# Fitting an antibody to a DUF4177 domain-containing protein

This site on the DUF4177 domain-containing protein from Cystobacterineae mixes greasy and aromatic side chains with amides, charges and exposed backbone. A binder must cover the nonpolar surface without stripping water from polar groups that it cannot partner. All structures and binding effects here come from computation, and none has been measured.

Target sequence: MAPRRFEYRLVQSQEGRVTFVNGHWAGRVPIEEASRSTKPFESCLSVVDWLQTEGQQGWELVSATVEAAGGQNLTRLYLKRELG

Starting antibody Fv: VH: EVQLVQSGAEVKKPGSSVKVSCKASGYTFSAYAISWVRQAPGQGLEWMGVIVTFLILINYAQKFQGRVTITADESTSTAYMELSSLRSEDTAVYYCARVPVGPDKEDTYWGQGTLVTVSS VL: NFMLTQPHSVSESPGKTVTISCTRSSGSVELFGVQWYQQRPGSAPTTVIYENNKRSSGVPDRFSGSIDSSSNSASLTISGLKTEDEADYYCQSSDFLPWTAVFGGGTKLTVL

Structure prediction before any mutation:
């Protein structure tokens, strides 16, 4: 029986919003524009909304971890999708 | 043109602190990370930490946790690295570097380096 | 945490091709990416390659970068070697935060 195969995606969230996916900025406005805003994460989806969107594409949340960085918590999300 | 200009060389006594500045120009300061890297004489590059102001994020290498403080002043486009409780093995050239926050089409630019000599 | 391993030194004759390797101990080089820096004695490092294979502005075509997922390594290749290429070369990679950094130990390139 051939082993099931998966691809993985690493996601960072801050303040409940998805900021980076595999190191790529995930906000809906370019990072330069976000960096000039008083609300830089406003164009980023909430984690719940992002998971719903990606779930429609076959992505499954495997695990989440929390790491402290500079007085805030960063949440890392590990997702997988079956190759098929 | 992207430029990072660092403060001048310093001679320090053991047990003291040093604060190195890095004045940035030619780009939107808040959109990029400023990383600090040192190089002891005859040695390789050693990452110390980073600040990303629009992400309200500061991260330190474990080796320097507790001794290093990285800050930035957006109004002057200047980053600072302060290293406390200096020892002779802290003698090194200290570099700041502008690092992209996203992977699109940009590379790292380096300051000229600041020699810090720690001697009794 | 992870390490990047580079050969201590490499040498080759002018006009020839040299490859400097950089092996990542854990985590995919493809996922996290690799940068390459050149440092001449007494000077600050300068970027040669970013995002695995993109040349920094002003870097000649004879410099190229690549990755090999099967060995989890990156390579800097310099063809048509010139004496001015003699320098120390460092690879650098990160983990989940693209602004953090780990450097390889550096490779001294000698052009004989």
């Amino acid at each position: 029986m051939a082993p099931r195969r998966f691809e993985y995606r690493l996601v960072q969230s801050q303040e409940g919003r998805v900021t980076f996916v595999n190191g790529h900025w995930a906000g809906r406005v370019p990072i330069e524009e976000a960096s000039r805003s008083t609300k830089p994460f406003e164009s980023c989806l909430s984690v719940v909304d992002w998971l719903q969107t990606e779930g429609q594409q076959g992505w499954e949340l495997v695990s989440a971890t929390v790491e402290a960085a500079g007085g805030q918590n960063l949440t890392r999300l590990y997702l997988k999708r079956e190759l098929g | 043109e992207v430029q990072l200009v660092q403060s001048g060389a310093e001679v320090k006594k053991p047990g003291s602190s040093v604060k190195v500045s890095c004045k940035a120009s030619g780009y939107t300061f808040s959109a990029y990370a400023i990383s600090w890297v040192r190089q002891a004489p005859g040695q390789g590059l050693e990452w110390m930490g980073v600040i990303v102001t629009f992400l309200i994020l500061i991260n330190y290498a474990q080796k320097f946790q507790g001794r290093v403080t990285i800050t930035a002043d957006e109004s002057t486009s200047t980053a600072y690295m302060e290293l406390s409780s200096l020892r002779s093995e802290d003698t090194a050239v200290y570099y700041c570097a502008r690092v992209p926050v996203g992977p699109d089409k940009e590379d790292t630019y380096w300051g000229q380096g600041t020699l810090v000599t720690v001697s009794s | 945490n992870f390490m990047l391993t580079q050969p201590h030194s490499v040498s080759e004759s002018p006009g020839k091709t040299v490859t400097i390797s950089c092996t990542r101990s854990s985590g995919s080089v493809e996922l996290f990416g690799v940068q390459w820096y050149q440092q001449r004695p007494g000077s600050a490092p300068t970027t040669v390659i970013y995002e695995n294979n993109k040349r920094s502005s002003g870097v000649p075509d004879r410099f190229s970068g690549s990755i090999d997922s099967s060995s989890n390594s990156a390579s800097l290749t310099i063809s048509g070697l010139k004496t001015e290429d003699e320098a120390d070369y460092y690879c650098q990679s990160s983990d989940f935060l693209p602004w953090t950094a780990v450097f390889g130990g550096g490779t001294k390139l000698t052009v004989l």

Numbering runs sequentially along each chain. Each mutant is built on, and compared with, the incumbent, meaning the best design so far.

## Light-chain p.Phe32Tyr

Light-chain Phe32 in CDR-L1 grazes target Leu10. Can p.Phe32Tyr be ordered without fear of losing binding?

Yes, binding is predicted to hold steady. Tyrosine makes no consistent target contact, suggesting that the original touch contributes little. The incumbent stays.

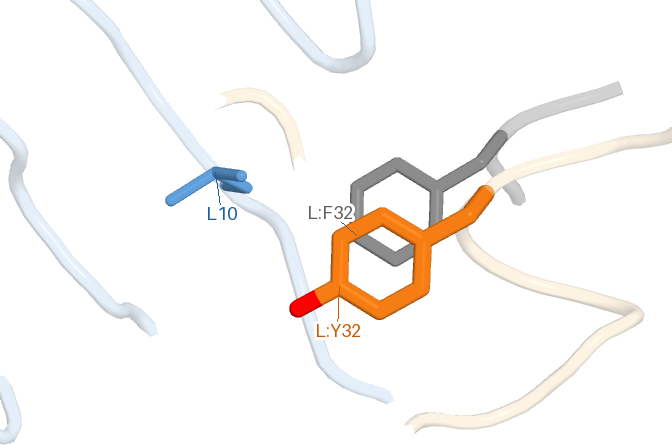
Light-chain p.Phe32Tyr beside target Leu10, with the old side chain gray, the new one orange and target residues blue. Only one of the repeated predictions is pictured each time, with dashes for its possible hydrogen bonds; a bond that most other predictions lack is treated as absent in the text.

## Heavy-chain p.Tyr32Leu

Heavy-chain Tyr32 in CDR-H1 just reaches target Glu32. How should p.Tyr32Leu rank against the incumbent?

It ranks level in predicted binding and is not adopted. Leucine has no lasting contact, and heavy-chain Ala31 loses its packing against target Glu32. Light-chain Trp99 gains a hydrogen bond to target Gln12, which may compensate.

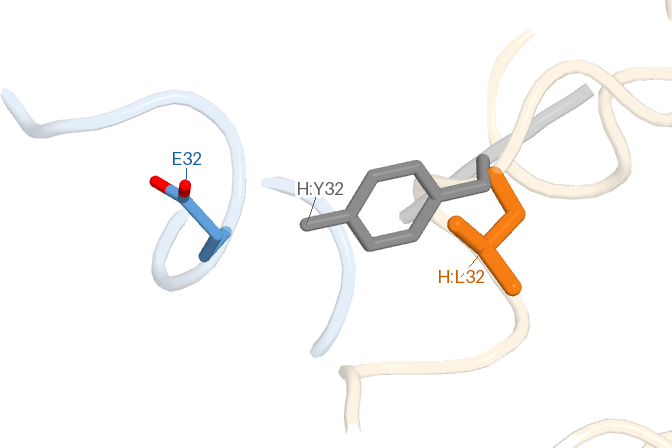
Heavy-chain p.Tyr32Leu beside target Glu32.

## Heavy-chain p.Leu57Ser

Heavy-chain Leu57 in CDR-H2 rests against Leu74 on a target strand. Does p.Leu57Ser make the binder stick better?

No, predicted binding worsens, so leucine stays. The mutant cannot be placed reliably on the target, leaving its contacts unknown. A small polar serine is probably a poor substitute in a contact between two greasy side chains.

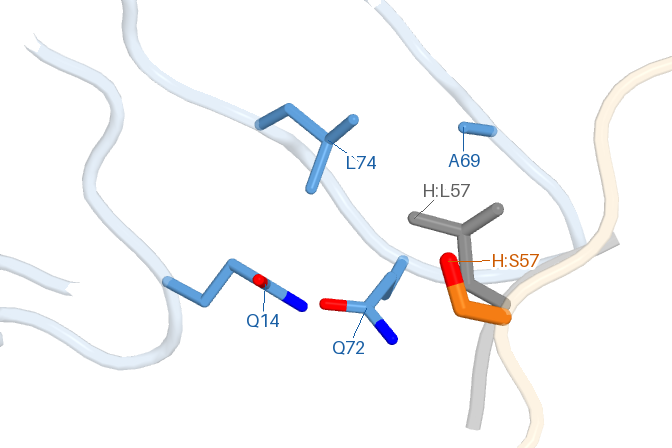
Heavy-chain p.Leu57Ser laid onto the earlier design's pose, with target Gln14, Ala69, Gln72 and Leu74.

## Heavy-chain p.Leu57Pro

The replacement p.Leu57Pro puts a ring in place of the same heavy-chain leucine that meets target Leu74. Is the call keep, cut or indifferent?

Cut, because binding is expected to weaken. Again no dependable bound arrangement emerges. Proline is nonpolar but short, and it constrains the backbone, so the position may need leucine's reach and shape as well as its greasiness.

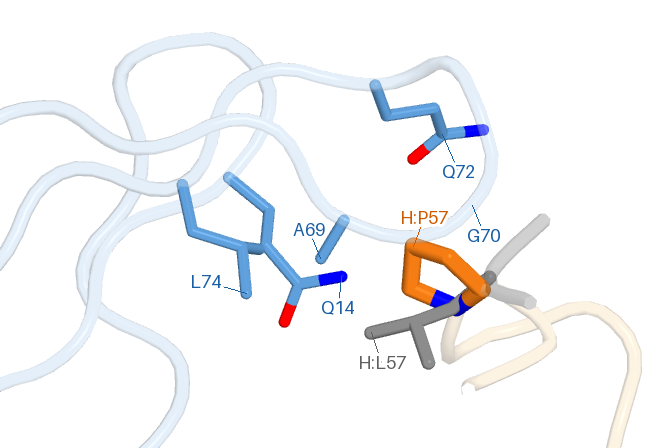
Heavy-chain p.Leu57Pro with target Gln14, Ala69, Gly70, Gln72 and Leu74.

## Light-chain p.Leu97Tyr

Light-chain Leu97 in CDR-L3 lies against Arg76 on a target strand. Is p.Leu97Tyr safe to order?

Yes, modelled binding stays about the same. Tyrosine keeps that contact and hydrogen-bonds to target Glu67. The new bond may only repay the cost of displacing water from both partners. The incumbent is unchanged.

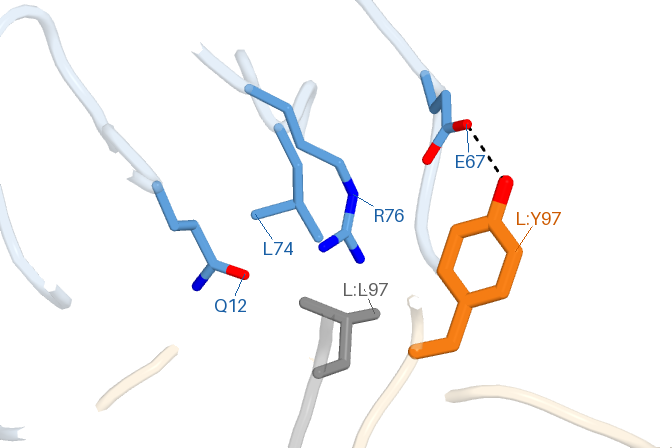
Light-chain p.Leu97Tyr with target Gln12, Glu67, Leu74 and Arg76.

## Heavy-chain p.Phe54Leu

Heavy-chain Phe54 in CDR-H2 nestles against target Trp25, Ile31 and Ser35, bridging a loop and a helix. Where should p.Phe54Leu rank?

It falls below the incumbent in predicted binding and is dropped. Its placement is too uncertain to assign contacts. Leucine preserves hydrophobicity, so the likely loss is the broad, flat ring that spans this patch.

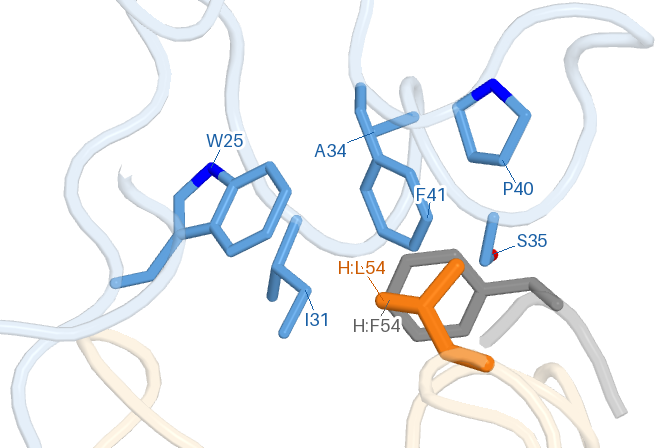
Heavy-chain p.Phe54Leu with target Trp25, Ile31, Ser35, Pro40 and Phe41.

## Heavy-chain p.Gly102Ser

Heavy-chain Gly102 in CDR-H3 brushes target Gly23. Does p.Gly102Ser tighten the binder's hold?

Yes, predicted binding improves, and this mutant becomes the incumbent. Serine lightly touches the target loop at Gly23, His24 and Trp25. Such faint contacts do not clearly explain the gain, though replacing a flexible glycine may steady CDR-H3.

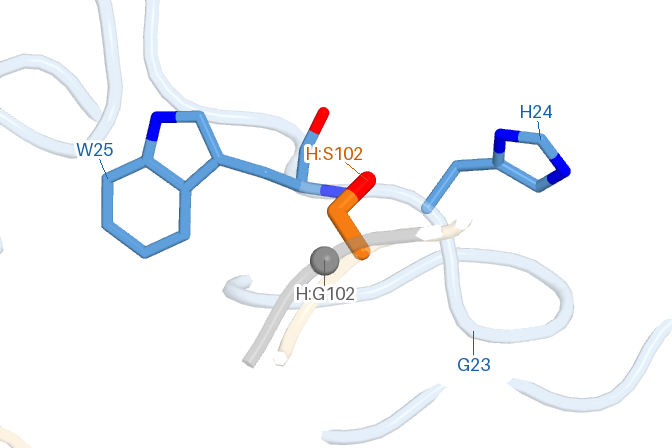
Heavy-chain p.Gly102Ser with target Gly23, His24 and Trp25.

## Heavy-chain p.Ile56Gly

Heavy-chain Ile56 in CDR-H2 skims target Ala69, Gly71 and Gln72. Should p.Ile56Gly, which removes the side chain, be kept, cut or treated with indifference?

Indifference fits, since computed binding is flat, and isoleucine stays. Glycine grazes target Ala69, Gly70 and Gln72. Heavy-chain Leu55 loses its backbone hydrogen bond to that glutamine, while heavy-chain Leu57 gains packing against it. The isoleucine side chain seems to add little.

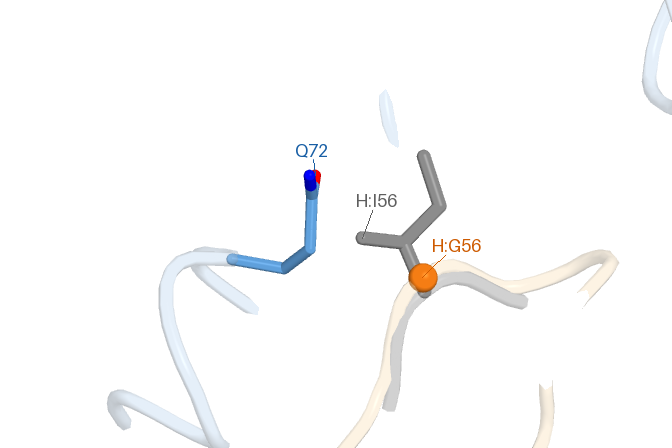
Heavy-chain p.Ile56Gly beside target Gln72.

## Heavy-chain p.Lys105Glu

Heavy-chain Lys105 in CDR-H3 makes glancing contact with Ile31 on the target helix. Can the charge reversal p.Lys105Glu be ordered without sacrificing binding?

Yes, binding is expected to hold, although the incumbent is not displaced. Glutamate touches target Ile31 just as lightly, and heavy-chain Thr28 gains a hydrogen bond to target Glu32. Neither charge appears to be preferred here.

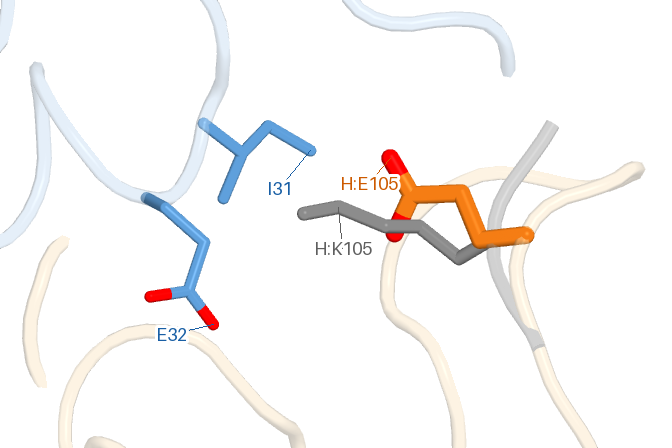
Heavy-chain p.Lys105Glu with target Ile31 and Glu32.

## Heavy-chain p.Ser30Leu

Heavy-chain Ser30 in CDR-H1 hydrogen-bonds to both the backbone and the side chain of target Ser35. How does p.Ser30Leu compare with the incumbent?

It ranks lower in predicted binding, so serine stays. Leucine only brushes target Ser35, and the missing hydroxyl is the likely cause. Elsewhere, heavy-chain Pro103 loses packing against target Gly23, and heavy-chain Glu106 approaches the like-charged target Glu32. New packing between heavy-chain Phe54 and target Pro40 apparently cannot compensate.

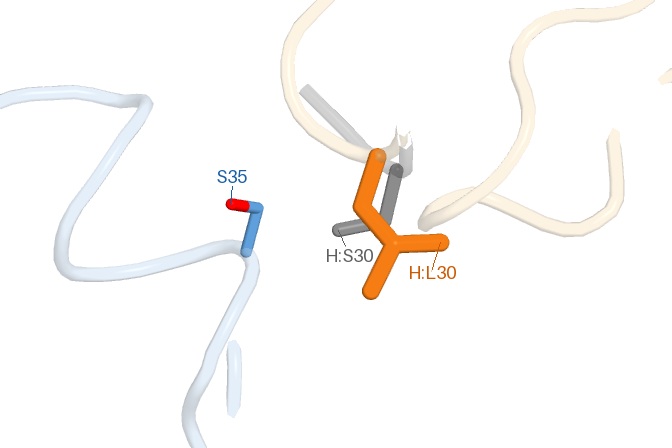
Heavy-chain p.Ser30Leu beside target Ser35.

## Light-chain p.Phe96Leu

Light-chain Phe96 in CDR-L3 presses against target Leu10 and Asn22. Does p.Phe96Leu help the binder stick?

No, modelled binding weakens, and phenylalanine is retained. Leucine still meets target Leu10, but both it and light-chain Leu31 lose packing against target Asn22. The larger ring probably bridges strand and loop in a way that leucine cannot.

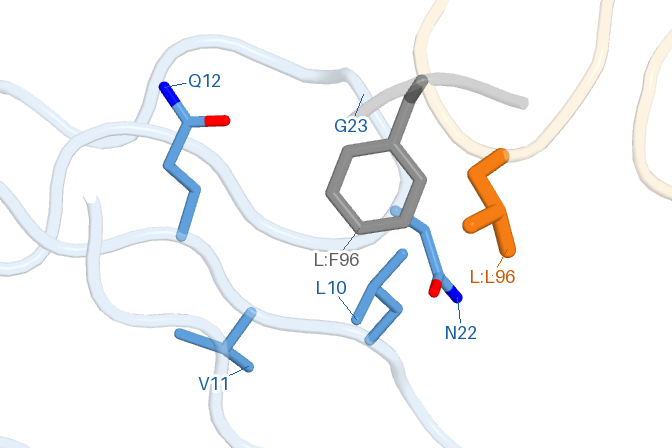
Light-chain p.Phe96Leu with target Leu10, Val11, Gln12, Asn22 and Gly23.

## Light-chain p.Leu97Phe

In the current incumbent, light-chain Leu97 leans on target Gln12. What is the call on p.Leu97Phe: keep, cut or indifferent?

Indifferent, as predicted binding hardly moves, and leucine stays. Phenylalanine spreads over target Leu10, Val11, Gln12, Phe20 and Arg76, and its backbone hydrogen-bonds to that arginine. The contacts do not explain why this wider footprint brings no gain. Together with the tyrosine mutant, it suggests that several bulky side chains serve equally well.

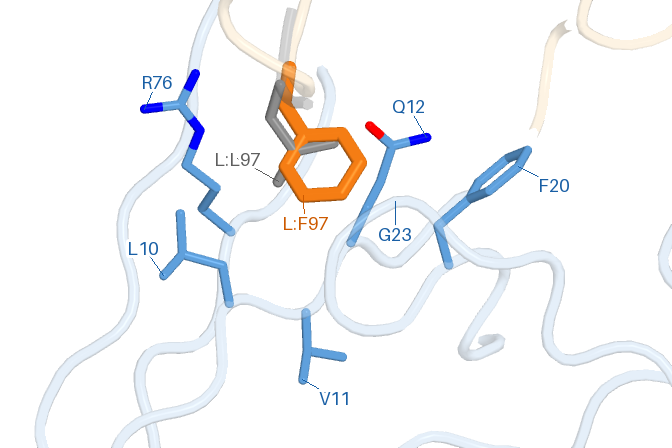
Light-chain p.Leu97Phe with target Leu10, Val11, Gln12, Phe20 and Arg76.

## Light-chain p.Pro98Leu

Light-chain Pro98 in CDR-L3 has no consistent contact with the target. Can p.Pro98Leu be ordered without worry?

Yes, binding is predicted to improve, and this mutant becomes the incumbent. Leucine only grazes target Glu67 and Arg76. However, light-chain Leu97 gains packing against target Leu10 and light-chain Trp99 hydrogen-bonds to target Gln12, while heavy-chain Val101 loses packing against target Phe20. Releasing proline's backbone constraint may let its neighbors settle better.

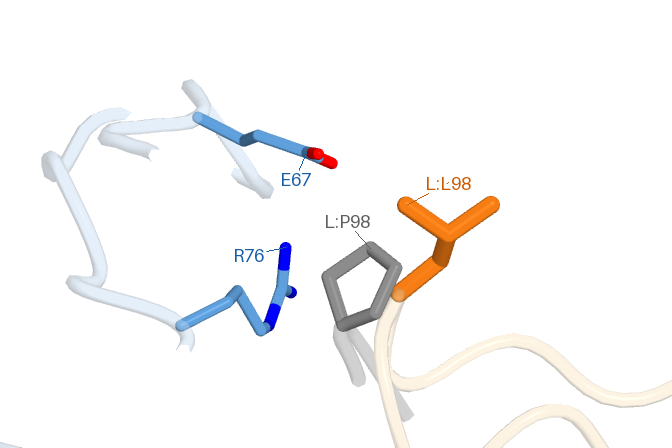
Light-chain p.Pro98Leu with target Glu67 and Arg76.

## Heavy-chain p.Ser102Asp

Heavy-chain Ser102 now hydrogen-bonds to the backbone of target Trp25. Where does p.Ser102Asp stand against the incumbent?

It stands level in computed binding and is not carried forward. Aspartate keeps that bond, adds one to target His24 and packs against both residues. Heavy-chain Val101 regains target Phe20, while light-chain Trp99 loses packing against target Gln12. The cost of partly burying a charge may cancel the gains.

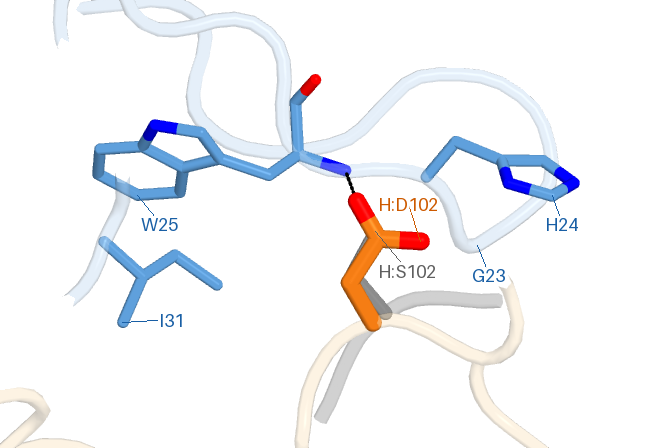
Heavy-chain p.Ser102Asp with target Gly23, His24, Trp25 and Ile31.

## Heavy-chain p.Lys105Gln

Heavy-chain Lys105 makes no lasting target contact in this incumbent. Does p.Lys105Gln make the binder hold on better?

Yes, predicted binding improves, and the replacement is carried forward. Glutamine settles against target Ile31 as heavy-chain Val101 gives up that contact, and heavy-chain Thr28 gains packing against target Arg36. Since glutamate makes no difference in an earlier background, a neutral amide may suit this greasy neighbor better than either charge.

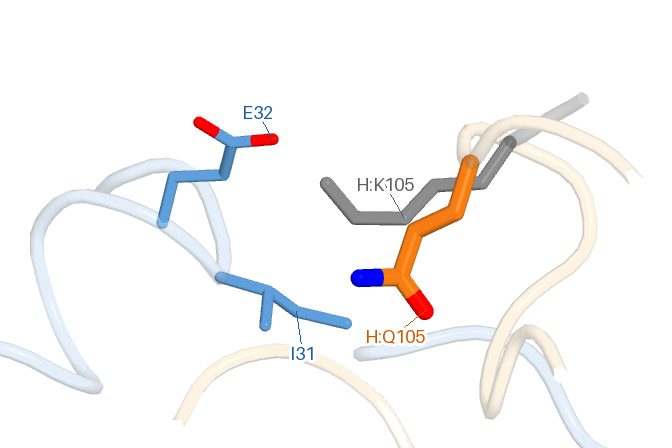
Heavy-chain p.Lys105Gln with target Ile31 and Glu32.

## Heavy-chain p.Ser102Asp

With heavy-chain Gln105 in place, heavy-chain Ser102 still hydrogen-bonds to the backbone of target Trp25. Is p.Ser102Asp a keep, a cut or a matter of indifference in this setting?

Indifference again, with predicted binding flat, so serine stays. Aspartate preserves the bond and lies against target Trp25 and Ile31. The bond that both side chains share may matter more than the extra packing.

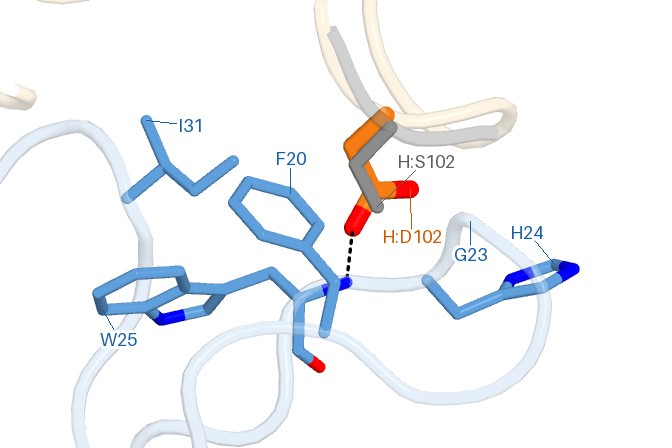
Heavy-chain p.Ser102Asp with target Phe20, Gly23, His24, Trp25 and Ile31.

## The resulting design

The best design of the series carries heavy-chain p.Gly102Ser and p.Lys105Gln with light-chain p.Pro98Leu. It ranks far above the start in predicted binding, and its interface is modelled with confidence.

Final sequence: VH: EVQLVQSGAEVKKPGSSVKVSCKASGYTFSAYAISWVRQAPGQGLEWMGVIVTFLILINYAQKFQGRVTITADESTSTAYMELSSLRSEDTAVYYCARVPVSPDQEDTYWGQGTLVTVSS VL: NFMLTQPHSVSESPGKTVTISCTRSSGSVELFGVQWYQQRPGSAPTTVIYENNKRSSGVPDRFSGSIDSSSNSASLTISGLKTEDEADYYCQSSDFLLWTAVFGGGTKLTVL

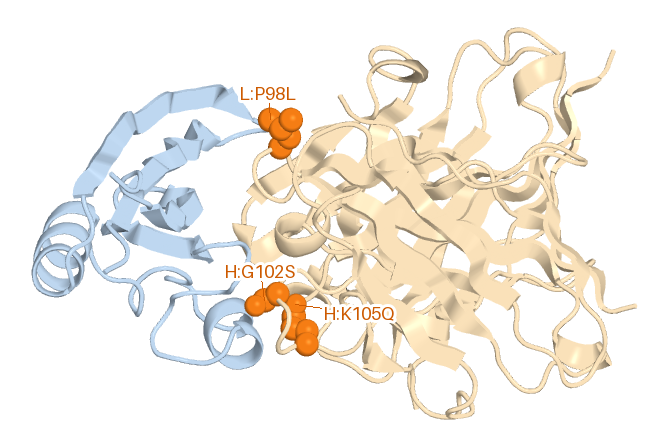
The whole final complex, with the target pale blue, the binder pale orange and side chains that differ from the start as orange spheres.

## What this target wants from a binder

The predictions favor aromatic rings at heavy-chain position 54, against target Trp25 and Ile31, and at light-chain position 96, across target Leu10 and Asn22. They also favor leucine at heavy-chain position 57, although its starting contact is not evident in the final model. Heavy-chain Leu55 and light-chain Trp99 cover target Phe20, but no mutant tests them.

Among polar positions, the predictions favor serine at heavy-chain 30 to bond with target Ser35, serine or aspartate at heavy-chain 102 for the backbone of target Trp25, and neutral glutamine at heavy-chain 105 beside target Ile31. At light-chain 98 they prefer leucine to proline, possibly for its effect on the loop.

Enlarging light-chain Leu97 to an aromatic brings no predicted benefit. The changes that the predictions warn against are shrinking heavy-chain Phe54 or light-chain Phe96 to leucine, putting serine or proline at heavy-chain 57, and trading the hydroxyl of heavy-chain Ser30 for a greasy side chain.